# An antibody interface on a Nostoc MpsC domain

## The covered surface

The antibody Fv covered two helical stretches and their neighbouring loops on the Na+-translocating membrane potential-generating system MpsC domain-containing protein from Nostoc. All structures and binding changes described here were predicted by computation, and none was observed in an experiment.

Target sequence: MIQPTLGQLETEISDQVKNLYNQRLGQPPSQIICHFFDNEIVISLENSVTPVEETLLQGGYDNLAEQVRLYLDKLIKPQLKKIIEEIVGKPVLDLMTNTNLATGRTGIIVVLKSII

Starting design: VH: EVQLQQSGPELVQPGASVKISCKTSGYTFTDNSMHWVKQSHGKSLEWIGGIDQDIGYTSYKQSFKDKATLTVDKSSSTAYMELNSLTSEDSAVYYCATTLSEYWGQGTLVTVSA VL: DILLTQSPAILSVSPGERVSFSCRASQSTFGANHWFQQRINGSPRLLIEYDDELASGIPSRFSGSGSGTDFTLTINSVESEDIADYYCQQIILFRYTFGSGTKLEIK

Folding the sequences together gives this model.
């Protein structure tokens, strides 16, 4: 491989993000969609809610489940930044995450210093 | 303060193996990847490979795939590189370096004697 | 893999002169170019990251520029402590590539 394509970058990001979520949360997403848009990367994860969080939701402890997710997403951000920077070779200026516990989807927006 | 402390110099015979350590301390870079670099005497830097323990990922330059093996011991914050089947062409200084080569170890001299 | 070729292999200048180091990539990538200094018997030290960003603690006489396949490190006014080897580097897909290096000598 001499010059990577955007598709190769997207595939590598998806693979390593899946590995990260499996290693750190014990919950590999069932599908990851990754696309570049100018200087941003949009990553969508399916089935990212852990069994513990799901149990809390089923028991009616929605606020506690949301707090658990808030901190899990916050704690995983440094590893997401590292993975993306080493794959794309550009600095990550900002990384934003949010998870909808009701649907089990996590959205990630990565802001790069410059257009790919 | 981030520090990467490598094991001491090695004088070894051809055909032997050597395992170089790189112990990290200081800043909370426990989730860093670790990369290894070869520098033969009077020559340029050559990337050997890298390991990211958070995702269980290891990548090698093609010429080193059968030469080097990278591992990590999380409990001691130590990365290792093992070089096998040594020849005189493996005589070099070997460096460890953190993610994006921000911090470097002091280097480990490996000399393969005839 | 990308090949990074630095030219010339040796630069020889007088103190106070402006010097420029060249790094050419065998092809354009998405990755940025980084620059390192290695003094004799020392480990490499990061100077410039991401083409033109000065690393922490590096004097402002160092600067970086370039894009695509052609990248330049510049020292505006060379000092005796700048005697060293200089390397460019790119990172893409978790793979690290170093340039061939340029030695700076002071006349």
């Amino acid at each position: 491989m001499i010059q990577p394509t955007l598709g190769q970058l997207e595939t590598e990001i998806s693979d390593q993000v899946k590995n990260l979520y499996n290693q750190r949360l014990g919950q590999p997403p069932s599908q990851i969609i990754c696309h570049f848009f100018d200087n941003e990367i949009v990553i969508s994860l399916e089935n990212s809610v852990t069994p513990v969080e799901e149990t809390l939701l089923q028991g009616g402890y929605d606020n506690l489940a949301e707090q658990v997710r808030l901190y899990l997403d916050k704690l995983i951000k440094p590893q997401l930044k590292k993975i993306i920077e080493e794959i794309v070779g550009k600095p990550v200026l900002d990384l934003m995450t949010n998870t909808n516990l009701a649907t089990g989807r996590t959205g990630i927006i990565v802001v790069l210093k410059s257009i790919i | 303060e981030v520090q990467l402390q490598q094991s001491g110099p090695e004088l070894v015979q051809p055909g032997a193996s050597v395992k170089i350590s790189c112990k990290t301390s200081g800043y909370t870079f426990t989730d860093n990847s670790m990369h290894w670099v070869k520098q033969s005497h009077g020559k340029s830097l050559e990337w050997i490979g890298g390991i990211d323990q958070d995702i269980g990922y290891t990548s090698y330059k093609q010429s080193f795939k059968d030469k080097a093996t990278l591992t990590v011991d999380k409990s001691s914050s130590t990365a290792y590189m093992e070089l096998n089947s040594l020849t005189s062409e493996d005589s070099a200084v070997y460096y460890c370096a953190t993610t994006l080569s921000e911090y470097w170890g002091q280097g480990t001299l490996v000399t393969v004697s005839a | 893999d990308i090949l990074l070729t630095q030219s010339p292999a040796i630069l020889s200048v007088s103190p106070g002169e402006r010097v420029s180091f060249s790094c050419r990539a065998s092809q354009s990538t998405f990755g940025a170019n980084h620059w390192f200094q290695q003094r004799i018997n020392g480990s490499p030290r990061l100077l410039i990251e991401y083409d033109d960003e000065l690393a922490s603690g590096i004097p402002s006489r160092f600067s970086g520029s370039g894009s695509g396949t052609d990248f330049t490190l510049t020292i505006n006014s060379v000092e005796s402590e700048d005697i060293a080897d200089y390397y460019c580097q790119q990172i893409i897909l978790f793979r690290y590539t170093f340039g061939s290096g340029t030695k700076l000598e002071i006349k």

Numbering runs sequentially along each chain and follows no antibody scheme. Binder residues are labelled heavy or light, and unlabelled residues belong to the target.

In the starting model, the heavy chain lay across the helical face that carries Q16, L20, R24, Q79, K82 and I83. The light chain covered the target's N-terminus, the loop from G89 to P91, and K113. The chains met at E86, which made hydrogen bonds with heavy S33, heavy H35 and light Y96. Each round applied one or two swaps to the running best, initially the starting design, and was judged against it.

## E86 and its surroundings

Round 1 tested heavy S33H, replacing a small CDR-H1 residue that hydrogen-bonded to E86. The swap was predicted to be damaging. The histidine kept a hydrogen bond to E86 and packed against K82, I83 and E86, but light L93 lost its backbone bond to E86 and light D52 its salt bridge with K113. The ring may have been too bulky to fit without shifting the light chain.

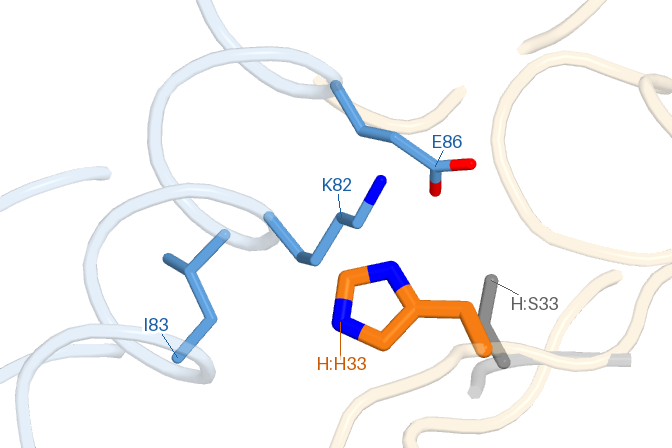
Heavy S33H beside K82, I83 and E86, with the old side chain in gray, the new one in orange and target residues in blue. Here and below, any dashes link polar atoms that lie close in one sampled model; the text counts only contacts that most of the models share.

Round 2 combined heavy S33F, at the same partner of E86, with light Y50F, whose tyrosine rested on K90 and P91. Together they were predicted to be damaging. Light F50 retained that packing and reached K113. Heavy F33 lay against K82 and E86 without a hydrogen bond, and heavy I55 came away from N19 and L20. Crowding at heavy position 33 would explain both rounds, although the two swaps could not be separated.

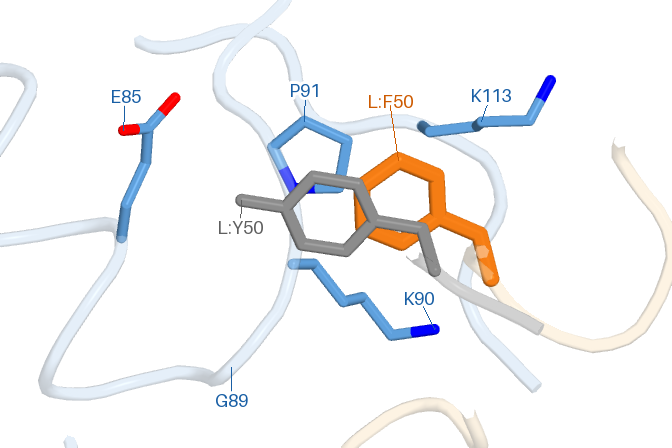
Light Y50F with E85, G89, K90, P91 and K113 of the target.

In round 3, heavy T99D altered a CDR-H3 threonine that packed against E86. The prediction was severely damaging, and the antibody could no longer be placed reliably on the target. A plausible cause was repulsion between the new carboxylate and that of E86, in a space partly shielded from water.

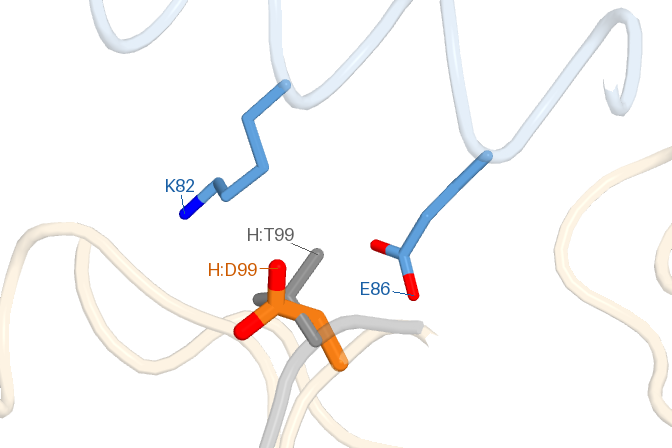
Heavy T99D near K82 and E86.

Round 4 introduced light Y96D in CDR-L3, where the tyrosine hydroxyl bonded to E86. This was predicted to be highly damaging and yielded no dependable model of the complex. The much shorter side chain may have left a gap beside E86, with its negative charge a possible further cost.

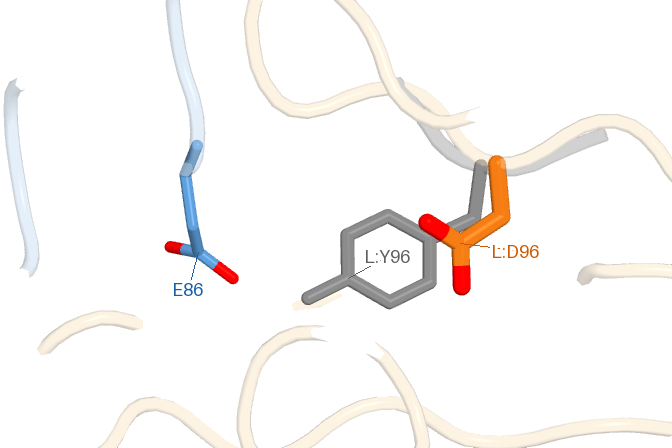
Light Y96D next to E86.

Round 5 paired light Y96D with light E53N, changing both the tyrosine bonded to E86 and a glutamate that formed a salt bridge with K113. Again the predicted effect was severely damaging, with no convincing bound arrangement. Because light Y96D had done as much alone, the round revealed little about light E53N.

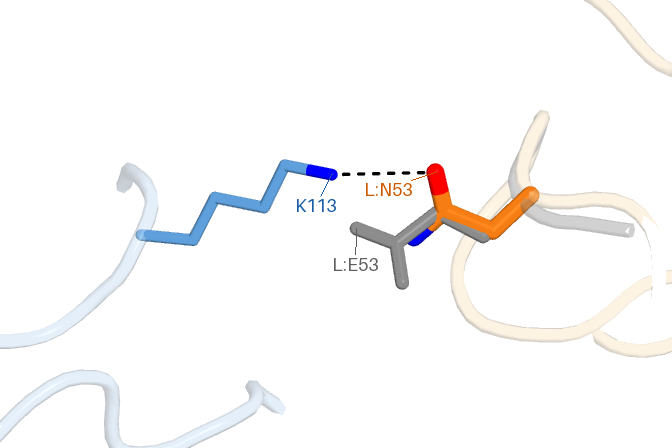
Light E53N and the target's K113.

Round 6 brought together heavy D54S and light Y96K. The aspartate had formed salt bridges with R24 and K82, and the tyrosine its bond to E86. The pair was predicted to be damaging, though a complex could still be modelled. Heavy S54 hydrogen-bonded to Q79, heavy D52 lost its salt bridge with K82, and light K96 made no lasting target contact. An opposite charge near E86 thus did not guarantee a salt bridge, but the cost could not be assigned to either swap.

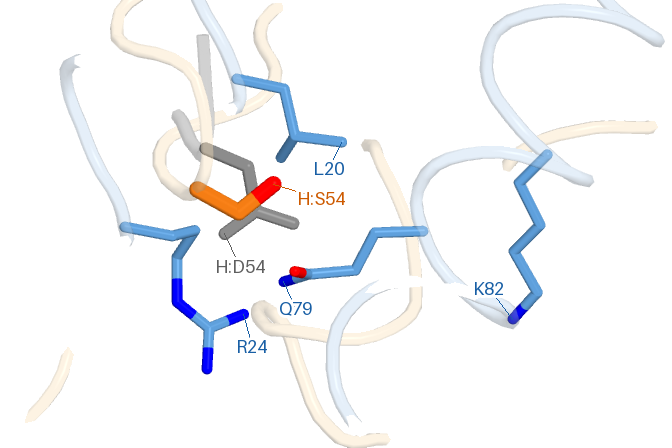
Heavy D54S among L20, R24, Q79 and K82.

In round 7, light Y96S exchanged the tyrosine bonded to E86 for a smaller hydroxyl-bearing residue. It was predicted to be strongly damaging, leaving the binding position uncertain. Since serine is uncharged, repulsion alone could not account for the results at this site. Serine and aspartate are both short, which pointed to lost bulk as the shared problem.

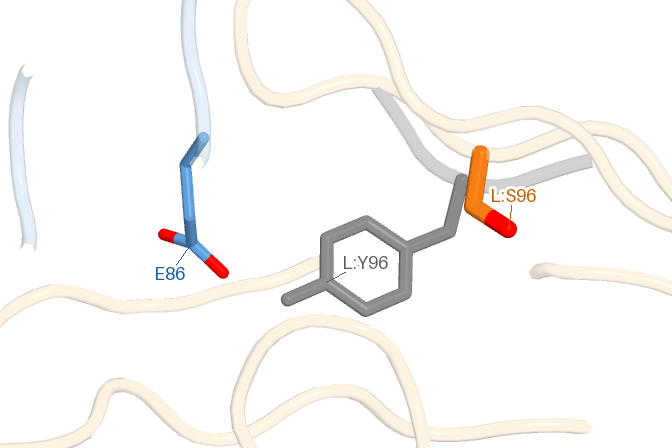
Light Y96S beside E86.

## The G89 loop and the helical face

Round 8 tested light A32Y, at a CDR-L1 residue that met G89 through a backbone-to-backbone hydrogen bond. The model predicted a damaging effect. The tyrosine kept that bond, packed on K90, P91, K113 and S114, and hydrogen-bonded to S114. However, light D52 lost its salt bridge with K113 and light F30 its contact with T5. The added bulk perhaps displaced its neighbours, although the contacts alone did not clearly explain the result.

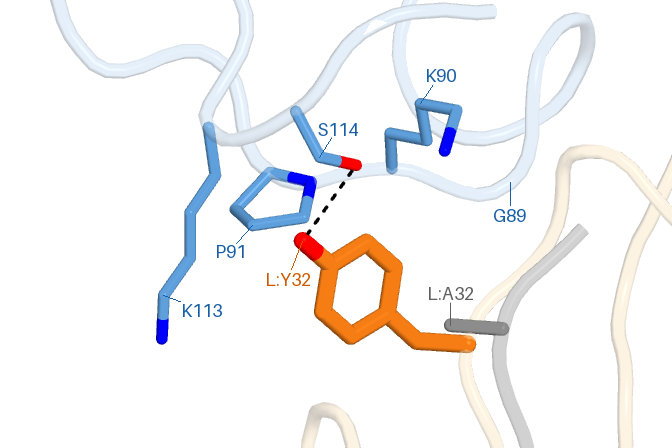
Light A32Y with G89, K90, P91, K113 and S114.

Round 9 made the swap heavy D52F in CDR-H2, where the aspartate formed a salt bridge with K82 but also lay close to the like charge of E86. It was predicted to be advantageous and entered the running best. The phenylalanine packed on Q79, K82 and I83, while heavy N32 gained a hydrogen bond to K82 and light F94 reached I83. Relieving the repulsion and covering a hydrophobic patch probably outweighed the lost salt bridge and some forfeited light-chain contacts.

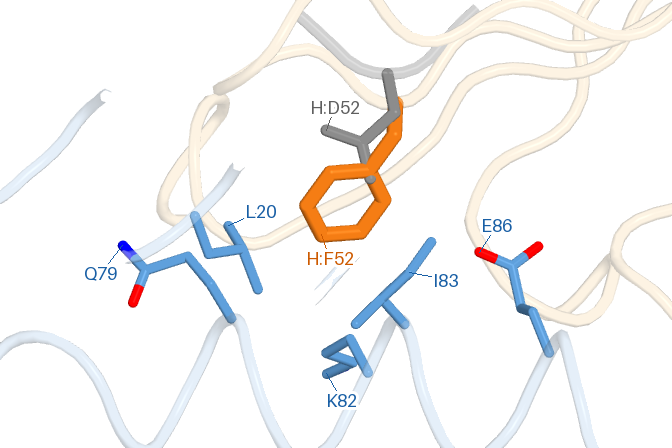
Heavy D52F among L20, Q79, K82, I83 and E86.

Round 10 joined heavy T30L to light G31A. The threonine had only grazed R24 and Q79, and the glycine had lain just within reach of V88 and G89. This pair was predicted to be advantageous, and both swaps were carried forward. Heavy L30 bonded to Q79 through its backbone, while light A31 merely brushed G89. Salt bridges appeared between heavy D31 and R24 and between light D52 and K113, and heavy F52 shifted from Q79 and K82 towards E86. The benefit may have come indirectly from loop positioning, and neither swap could be credited alone.

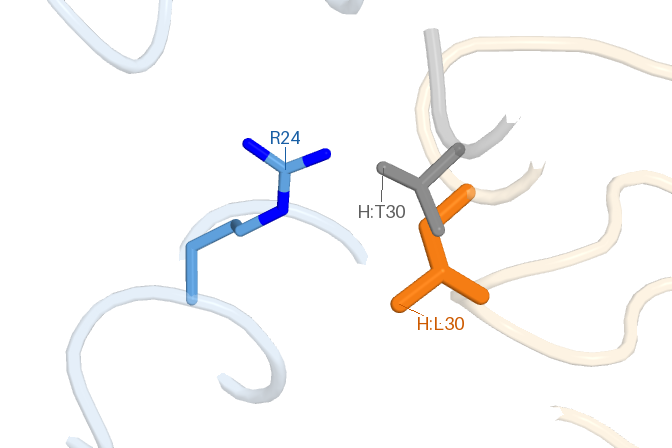
Heavy T30L near R24.

In round 11, heavy F52V replaced the ring lying on I83 and E86, and heavy Y57H replaced a tyrosine that hydrogen-bonded to E12 and packed on Q16. The predicted outcome was damaging. Heavy V52 had no persistent target contact, and heavy H57 kept Q16 but lost E12. Both smaller side chains apparently fell short of earlier partners, and either could have been responsible.

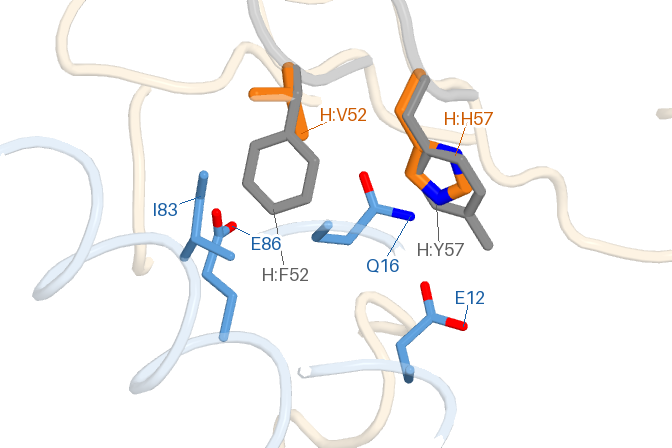
Heavy Y57H and heavy F52V with E12, Q16, I83 and E86.

## CDR-L3 and the heavy-chain contacts

Round 12 added a hydroxyl through light F94Y, at a residue that packed on E86 and bonded to its backbone. Damage was predicted for this swap. The tyrosine preserved those contacts and extended to E12, Q16 and I87, and light L93 regained its backbone bond to E86. These gains did not explain the outcome. Possibly the hydroxyl was partly buried without finding a hydrogen-bonding partner.

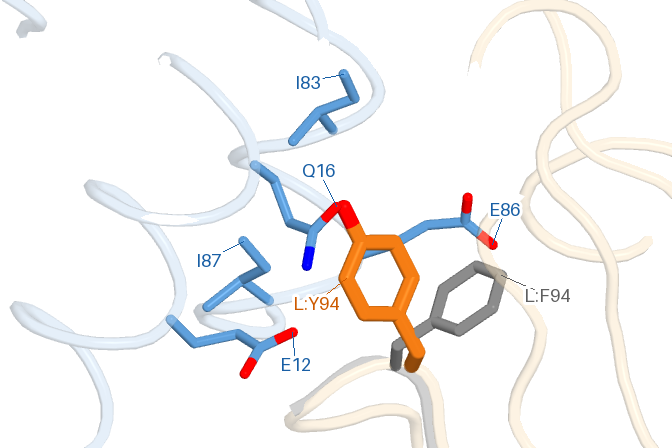
Light F94Y among E12, Q16, I83, E86 and I87.

Round 13 combined heavy D54A with heavy I55T. By then the aspartate packed on Q23 and formed a salt bridge with R24, while the isoleucine lay on N19, L20 and Q23. The combination was predicted to be advantageous and became part of the running best. Heavy A54 packed on R24 and Q79, and heavy T55 kept the isoleucine's partners. Heavy D31 lost its own salt bridge with R24 but gained P78, and heavy F52 returned to Q79. Smaller residues may have let the loop settle more comfortably against the helices, though their separate contributions remained unknown.

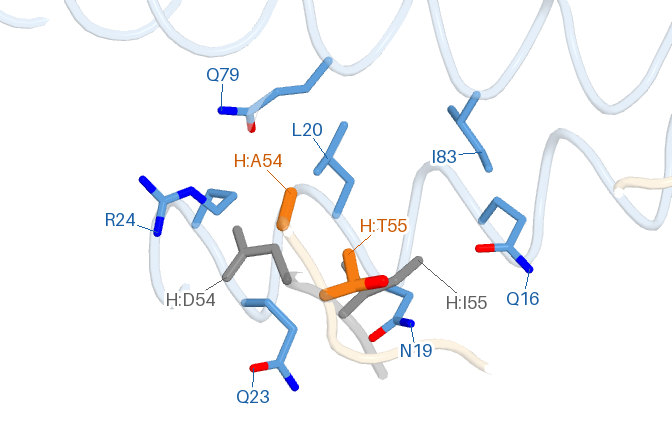
Heavy I55T and heavy D54A with Q16, N19, L20, Q23, R24, Q79 and I83.

Round 14 tested light Y96Q, once more replacing the tyrosine bonded to E86. It was predicted to be tolerated, with essentially no change, and the running best kept its tyrosine. The glutamine made no stable target contact, so the hydrogen bond appeared dispensable in this background. Glutamine, like lysine, may have filled space that serine and aspartate could not, although the swaps adopted since those rounds could also have cushioned the loss.

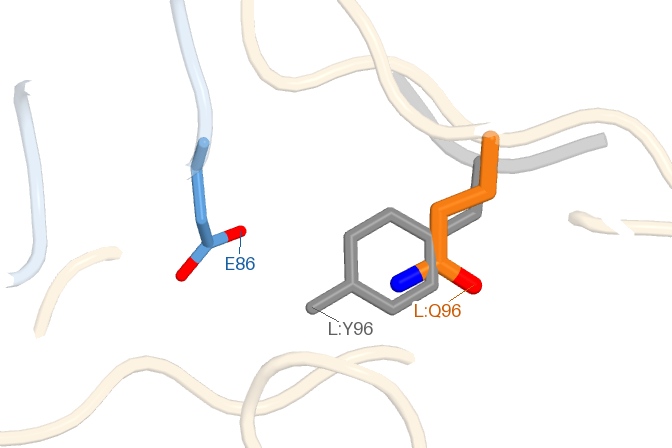
Light Y96Q next to E86.

Round 15 paired heavy H35R, at a histidine hydrogen-bonded to E86, with heavy Y57N, at a tyrosine that now packed only on Q16. They were predicted to be severely damaging. Heavy R35 formed a salt bridge with E86, and heavy N57 packed on and hydrogen-bonded to Q16 and N19. Yet heavy D31 and heavy F52 lost their packing on Q79, and light F30 left L6. The long arginine may have strained the centre of the interface, but loss of the tyrosine ring could equally have contributed.

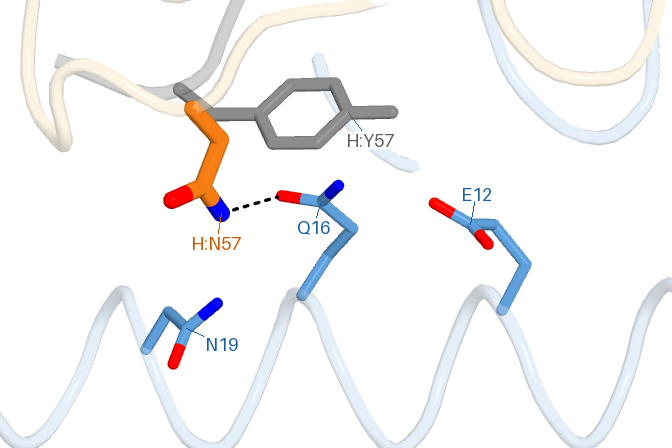
Heavy Y57N beside E12, Q16 and N19.

## The interface as a whole

The best design overall emerged from round 13 and carried heavy T30L, heavy D52F, heavy D54A, heavy I55T and light G31A. Its interface was modelled with confidence, and it was predicted to bind far better than the starting design.

Final design: VH: EVQLQQSGPELVQPGASVKISCKTSGYTFLDNSMHWVKQSHGKSLEWIGGIFQATGYTSYKQSFKDKATLTVDKSSSTAYMELNSLTSEDSAVYYCATTLSEYWGQGTLVTVSA VL: DILLTQSPAILSVSPGERVSFSCRASQSTFAANHWFQQRINGSPRLLIEYDDELASGIPSRFSGSGSGTDFTLTINSVESEDIADYYCQQIILFRYTFGSGTKLEIK

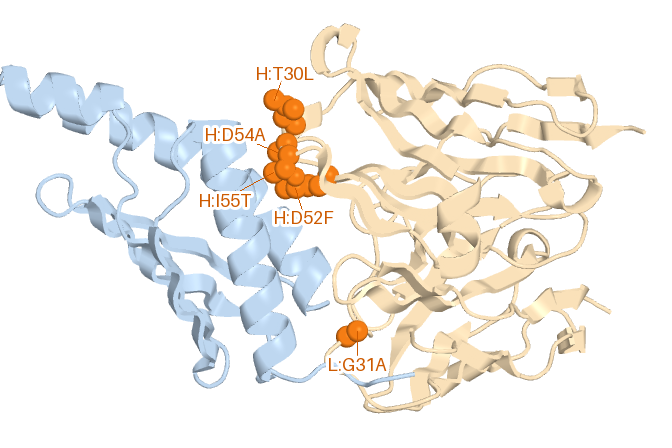
The whole final complex, with the target in pale blue, the binder in pale orange and the side chains that differ from the start as orange spheres.

The predictions favored a snug, uncharged setting for E86, provided by heavy S33, heavy H35 and heavy T99. Light position 96 appeared to need a reasonably long neutral side chain, with tyrosine or glutamine serving. On the helical face, they favored an aromatic ring at heavy position 52 over Q79 and I83, and small neutral residues together at heavy positions 54 and 55. Leucine at heavy position 30 and alanine at light position 31 were likewise favored as a pair, and neither design that replaced heavy Y57 improved.

In the best model, the light chain supplied hydrophobic packing from light F30, light L93 and light F94, backbone bonds to E86, I87 and G89, and salt bridges from light D52 and light E53 to K113. The predictions argued against acidic residues beside E86, short side chains at light position 96, rings at heavy position 33, and tyrosine at light positions 32 and 94. Throughout, they favored side chains that fitted the available space over those that simply added contacts or salt bridges.